# Tuning a nanobody against a bacterial DUF1801 protein

The nanobody covers a patch of strands and adjoining loops on a bacterial DUF1801 domain-containing protein. This surface mixes basic side chains and histidines with a tryptophan and a few small hydrophobic residues.

Target sequence: MGGSVLSAKRKTDSDADAFLHALKHERKEEIEAVRAIIRAADQKLVERIKWNAPSYGYDDDRITFRLHPKNVVHLVFHRGAKKRTDSFTFEDETGLLDWLAGDRAVVKFDDMQDVRGKKTKLAKLVARWMKATN

Starting nanobody: QVQLVESGGGVVQAGGSLRLSCAASGSISDDYEMAWYRQAPGNVRRLVAAITVADGYPNYEDSVRGRFTISRDNAENTVSLQMNSLKPEDTAIYYCNVGLEGLAPYGTPDSWGQGTQVTVSS

The predicted pose of the binder on its target:
């Protein structure tokens, strides 16, 4: 019997914390650092766990961790699950994106030094991506 | 450019098992995952399970977790879906495809094979 109003909200607030606590990964400190940058960059982002990774968006996801193999920390920037037929362009002034397709790109983090060095650019990128894709 | 052929479908009674297979012709990049989707009559095509090419990491939709097992044979360039404890709601055409790793829930391939029919009778 789940389901007081309080219980439902607490479950979603702790899902990523519980996931990351249990995660067997070599770079958990880097994951938490990147997570903190994303959440600070846009306070409106909803954080959820989807397909064994933290994922971020408003109504649907736009930025999703890729954490496999166990030493990989990547962020995938995308436009969500709905099929789209529009023209989409995005000017990446940060230089962080490695494009996989016209509407999908990856930012890679090698270690904690790399996370710290990309912090300001990542925060800007998150904000611009959310504006461009919503 | 990769051609994918699904096989192994059929008619079984509820509680039964089937093993689907998907053979790929051509190379599949280590950046990719192979996935099974299904489409029940009157419904949209939905992701069922996926497995990464690089390290064989599986993921499952909640409704099949514990009952279905996805596996990949690198040497034969195939992916399989072992389906146990089948239920009538598993009745669908099952499709195999490939896509960029981590994006199976978010991006769908533009082209699809014929699929293989699974019918679970009550």

Residues are numbered sequentially along each chain, without an antibody numbering scheme. All structures and binding effects here are computed rather than measured, and may be mistaken.

At the start, the nanobody's CDR2 loop lies against target W51, N52, H68 and P69, while framework residue L47 also touches W51. CDR3 reaches across the strands, including target T64, R66 and V76. Each candidate is made from and compared with the reference, the best design so far.

## 1. Y57E + P58Y + Y106W

In CDR2, Y57 hydrogen-bonds to target N52 and rests against H68, while P58 grazes N52. In CDR3, Y106 lies among target K50, D61, T64, H78 and G80, with hydrogen bonds to S55, D61 and R104.

The candidate scores far below the starting design and has no reliable placement on the target. Disturbing two well-connected tyrosines may be costly, but the mutations cannot be judged separately.

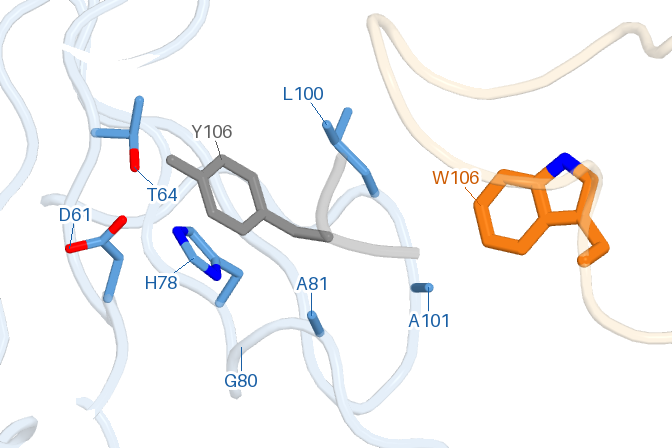
Y106W is overlaid on the reference pose near target D61, T64 and H78, with the old side chain gray, the new one orange and target residues blue. Each close-up shows one of several predicted models, with close polar atoms joined by dashes; only those that persist from model to model count as bonds in the text.

## 2. Y57F + L103G + G107T

Y57F removes the hydroxyl from the ring beside target N52 and H68. In CDR3, L103 nestles against target V76, H78 and R104, and G107 just brushes R104.

The modelled interaction gets much weaker, leaving no dependable pose. Losing leucine's hydrophobic bulk is one plausible cause, though either other mutation could contribute.

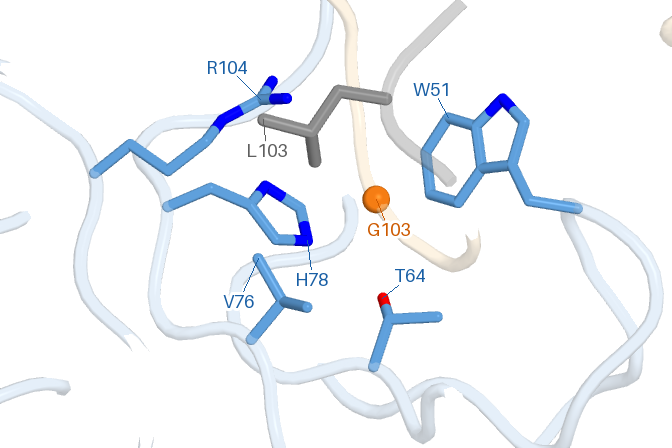
L103G is shown with target V76, H78 and R104.

## 3. E33D + E101Q + P105E

E33 in CDR1 has no lasting target contact. In CDR3, E101 forms a salt bridge with target R66, and P105 sits against target W51.

Together these mutations are predicted to improve binding, and the candidate becomes the reference. Q101 stays against R66 and hydrogen-bonds to the backbone of target H68. E105 forms a salt bridge with target K50 and a hydrogen bond to W51, while D33 still makes no steady contact. Nanobody D55 also gains a hydrogen bond to H68, although A50 loses touch with target W51 and Y106 with target S55. The new polar contacts may outweigh these losses and the missing R66 salt bridge, but no single mutation can take the credit.

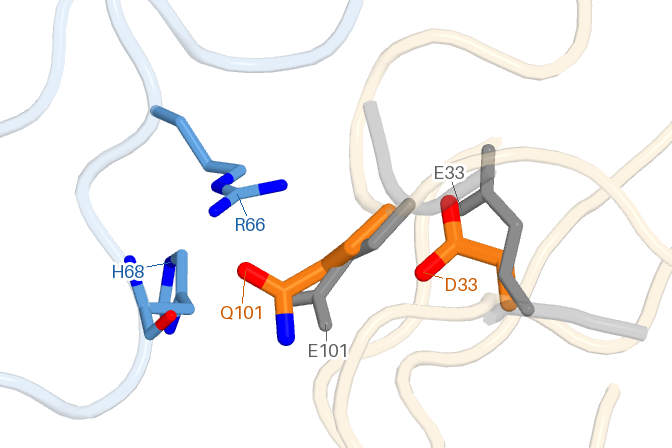
E101Q and E33D are shown with target R66 and H68.

## 4. D55Y

D55 in CDR2 hydrogen-bonds to target H68 and fits against H68 and P69.

With tyrosine here, the nanobody is far less likely to bind, by the model, and finds no convincing position. A bulky ring probably cannot reproduce the close polar contact of aspartate.

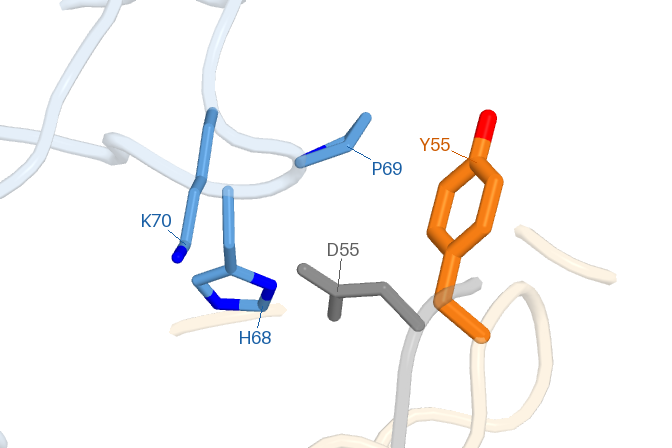
D55Y is shown beside target H68, P69 and K70.

## 5. D31Q

D31 in CDR1 makes only glancing contact with target R66.

The candidate scores about level with the reference, which stays. Q31 reaches target L100, but this added contact brings no clear predicted benefit.

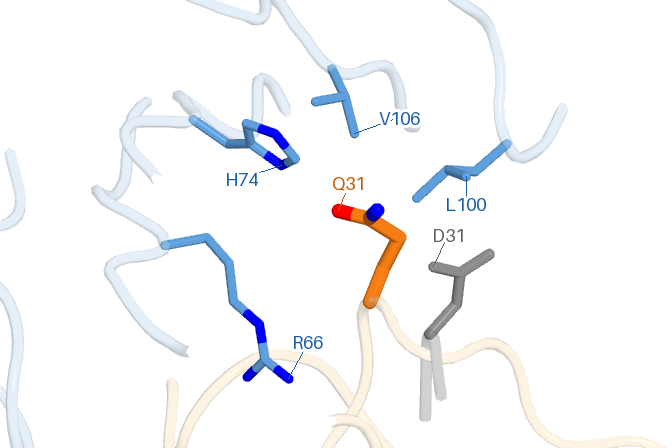
D31Q is shown with target R66, H74, L100 and V106.

## 6. D55E

This mutation keeps the charge of the aspartate bonded to target H68 and adds one methylene group.

The modelled interface deteriorates sharply, and no trustworthy pose emerges. Charge alone is evidently insufficient: the site beside H68 and P69 seems to need a short side chain.

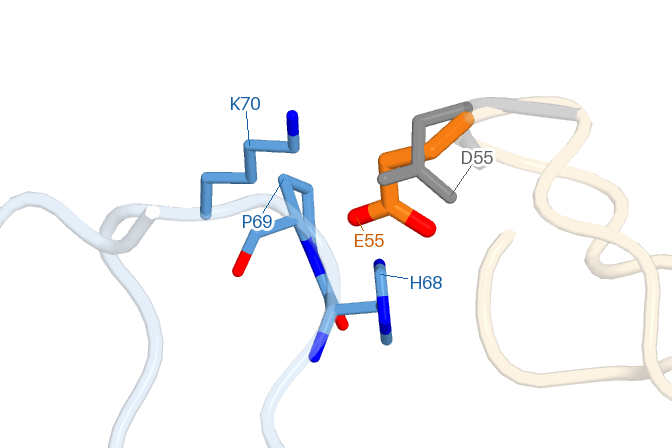
D55E is overlaid on the reference pose beside target H68, P69 and K70.

## 7. A104I

A104 in CDR3 has no consistent contact with the target.

The modelled interaction gets stronger, and I104 is carried into the new reference. The isoleucine leans on target W51, nanobody A50 regains contact with that tryptophan, and Q101 hydrogen-bonds to its backbone. A larger hydrophobic side chain suits the broad indole ring and may also help settle the surrounding loop.

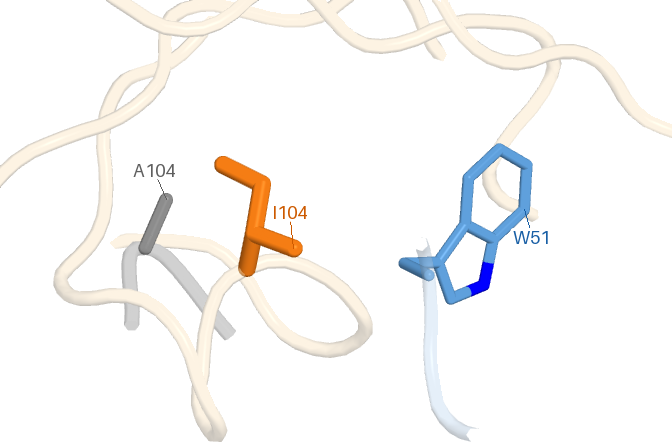
A104I is shown next to target W51.

## 8. D30P + Y57S + E105K

D30 in CDR1 makes a backbone hydrogen bond with target R66. Y57 now touches target N52, H68 and K70, while E105 pairs with target K50 and contacts W51.

The combination is predicted to impair binding severely, and the model cannot place it with confidence. Proline restricts the backbone, serine removes a ring, and lysine brings positive charge toward K50. Any of these could be responsible.

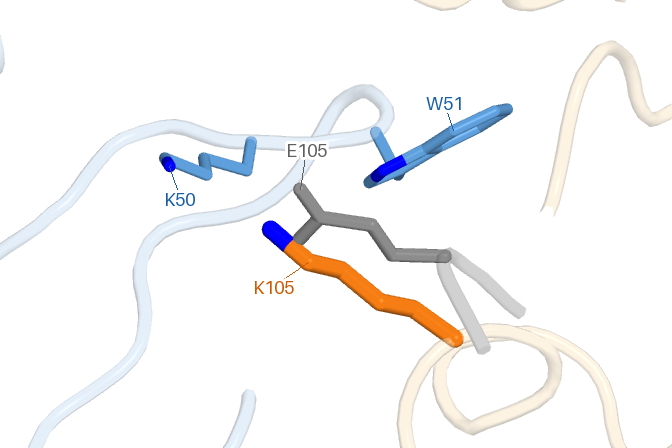
E105K is shown with target K50 and W51.

## 9. D55R

Arginine replaces the aspartate that hydrogen-bonds to target H68 and adjoins P69.

The candidate falls far below the reference in score, with no credible pose. Positive charge near target K70 may hurt, but the explanation that also fits tyrosine and glutamate is that all three are too large to copy aspartate's geometry.

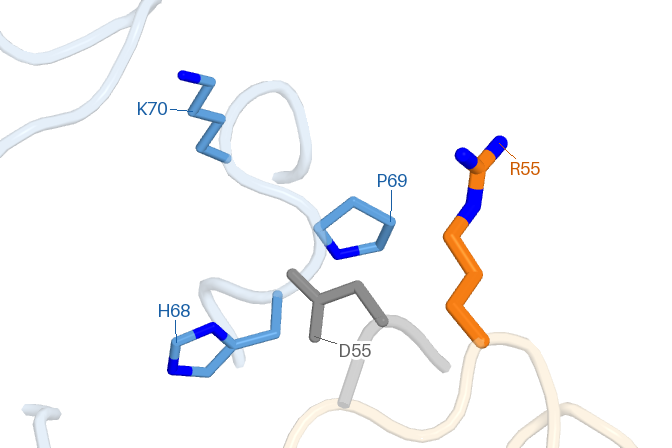
D55R is shown beside target H68, P69 and K70.

## 10. D31Q

This mutation returns in a reference that contains I104. Here D31 lies against target R66 and forms a salt bridge with it.

The modelled interface improves, so Q31 joins the reference. Glutamine touches target R66 and L100 and hydrogen-bonds to H74, while nanobody I104 loses its contact with target W51. The longer neutral side chain probably helps by reaching H74, a bond absent in candidate 5. A mutation that makes no difference in one background can matter in another.

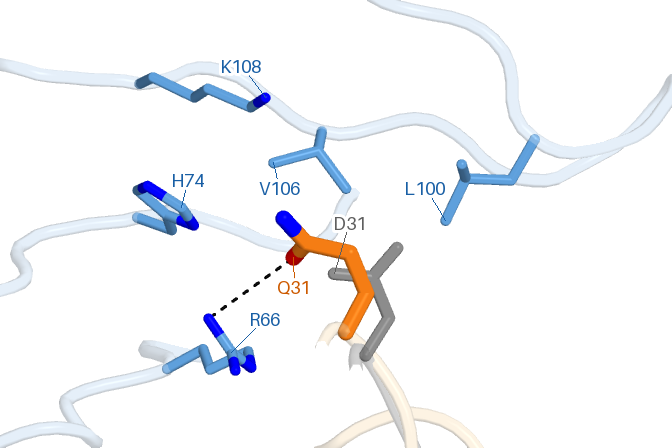
D31Q is shown among target R66, H74, L100, V106 and K108.

## 11. Y57K

In the current reference, the ring of Y57 rests against target H68 and K70.

Lysine makes the nanobody much less likely to bind, by the model, and leaves its placement unresolved. This isolated mutation suggests that a flat, neutral ring suits the spot better than a flexible positive chain beside K70.

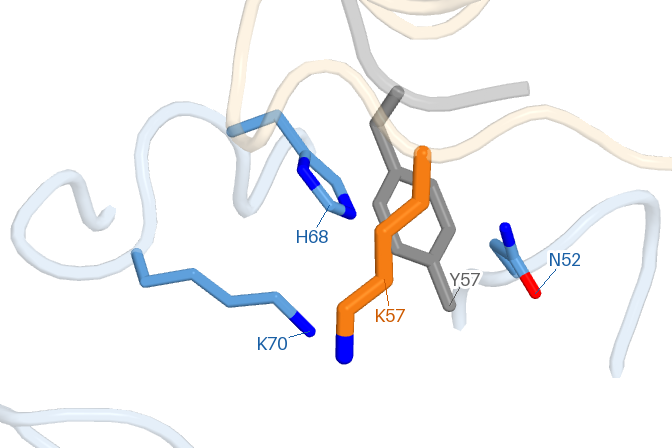
Y57K is overlaid on the reference pose near target N52, H68 and K70.

## 12. Y106H

Y106, widely connected at the start, now touches only target A81.

The modelled interaction gets weaker. H106 keeps the A81 contact, and nanobody D33 and N59 gain hydrogen bonds to target N52 and the W51 backbone, respectively. However, Q101 loses its own bond to that backbone and its contact with target A53. The smaller ring may support CDR3 less well.

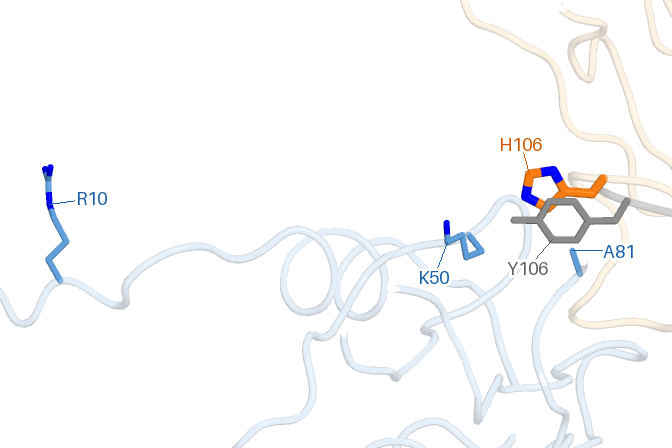
Y106H is shown with target R10, K50 and A81.

## 13. Y106K

Lysine takes the place of the same tyrosine against target A81.

This candidate also scores below the reference. K106 still touches A81, so the contacts do not explain the drop. Both replacements are consistent with a preference for tyrosine's large, neutral ring.

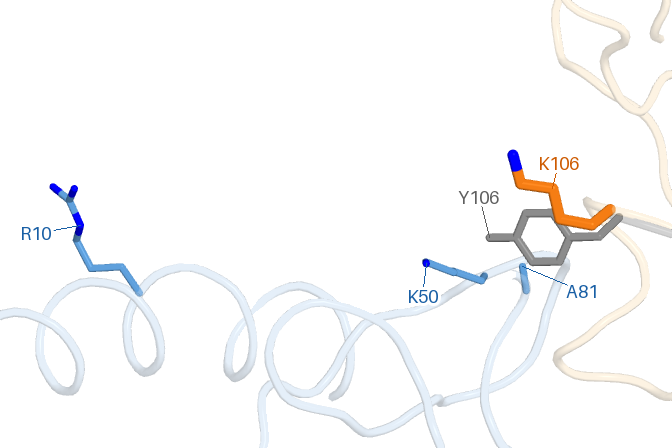
Y106K is shown with target R10, K50 and A81.

## 14. G102S

G102 in CDR3 skims target T64 and H78.

Serine is predicted to impair binding greatly. It contacts target V76, but the pose shifts: Q101 comes away from target A53 and R66, while D33 forms a salt bridge with R66. Even a small side chain may be too much where the loop runs so close to the strands.

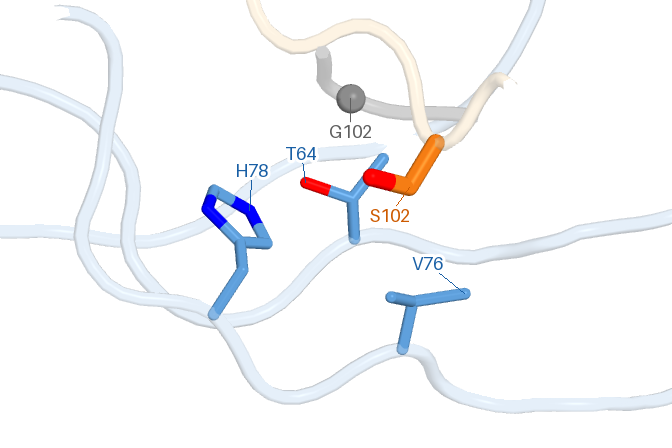
G102S is shown with target T64, V76 and H78.

## 15. D30I + P58T + N59D

D30 makes its backbone hydrogen bond with target R66, P58 has no persistent target contact, and N59 in CDR2 lies against target W51.

The modelled interface deteriorates greatly. I30 keeps the backbone bond, T58 makes no stable contact, and D59 still touches W51, although nanobody E105 no longer does. These small differences hardly explain so large a drop. Added charge beside the tryptophan or altered loop shape could contribute.

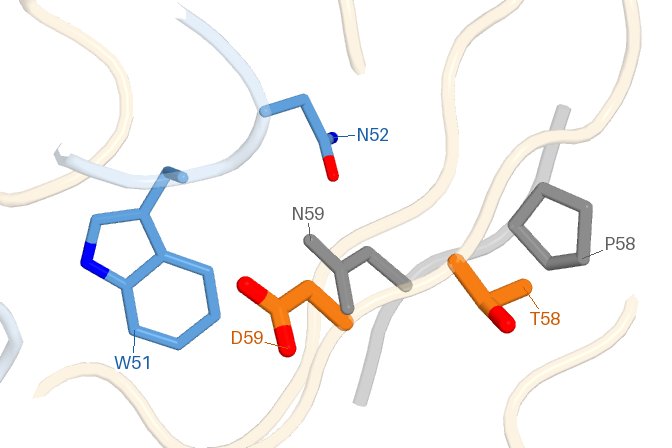
N59D and P58T are shown near target W51 and N52.

## 16. Y57K + P58E + Y106F

Y57 lies against target H68 and K70, P58 makes no regular target contact, and Y106 touches target A81.

The candidate scores far below the reference and lacks a reliable pose. Y57K has a similar effect alone, so this result says little about the other two mutations.

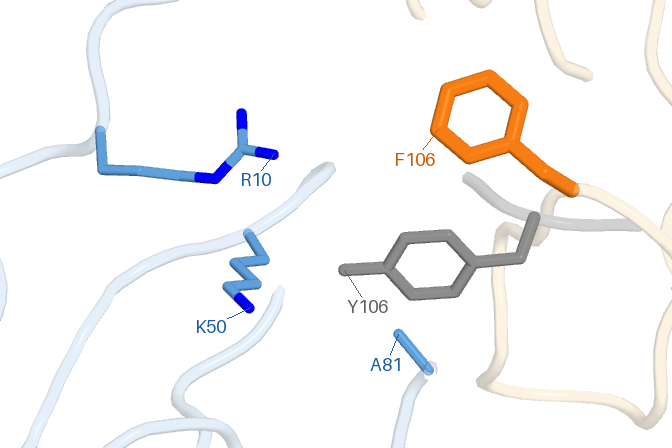
Y106F is overlaid on the reference pose near target R10, K50 and A81.

## What the target wants from a binder

The best design is candidate 10, which carries D31Q + E33D + E101Q + A104I + P105E. It scores far above the start, and its interface is predicted with confidence.

Final nanobody: QVQLVESGGGVVQAGGSLRLSCAASGSISDQYDMAWYRQAPGNVRRLVAAITVADGYPNYEDSVRGRFTISRDNAENTVSLQMNSLKPEDTAIYYCNVGLQGLIEYGTPDSWGQGTQVTVSS

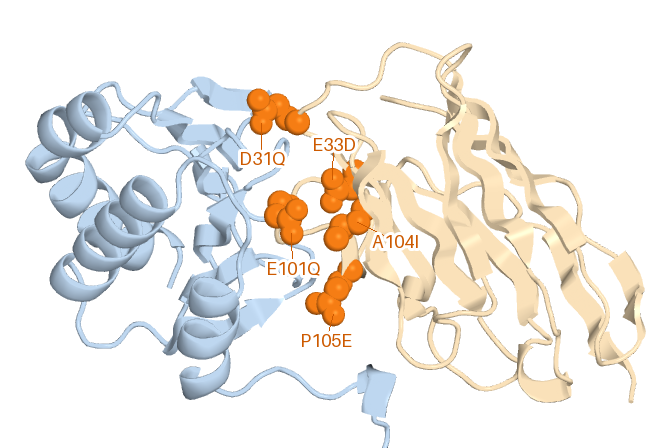
The final complex shows the target in pale blue and the nanobody in pale orange, with side chains that differ from the start as orange spheres.

The predictions favor a nanobody that surrounds target W51, here with L47, A50, N59 and E105, and covers the strands with hydrophobic side chains. Nanobody L100 meets target V76, L100 and R104, and nanobody L103 meets target H78 and G80. Isoleucine is favored over alanine at 104, although its direct contact with W51 does not persist.

Around target R66, the predictions favor neutral glutamines that reach further hydrogen-bond partners: Q31 bonds to target H74, and Q101 to the W51 backbone. The benefit of Q31 depends on its background, while Q101 is tested only together with D33 and E105.

At the target loop from H68 to K70, the model prefers a short aspartate at nanobody position 55 and tyrosine at 57. In CDR3 it prefers glycine at 102 and tyrosine at 106. The changes to avoid are larger residues at 55, even with the same charge, lysine at 57, serine at 102, and histidine or lysine at 106.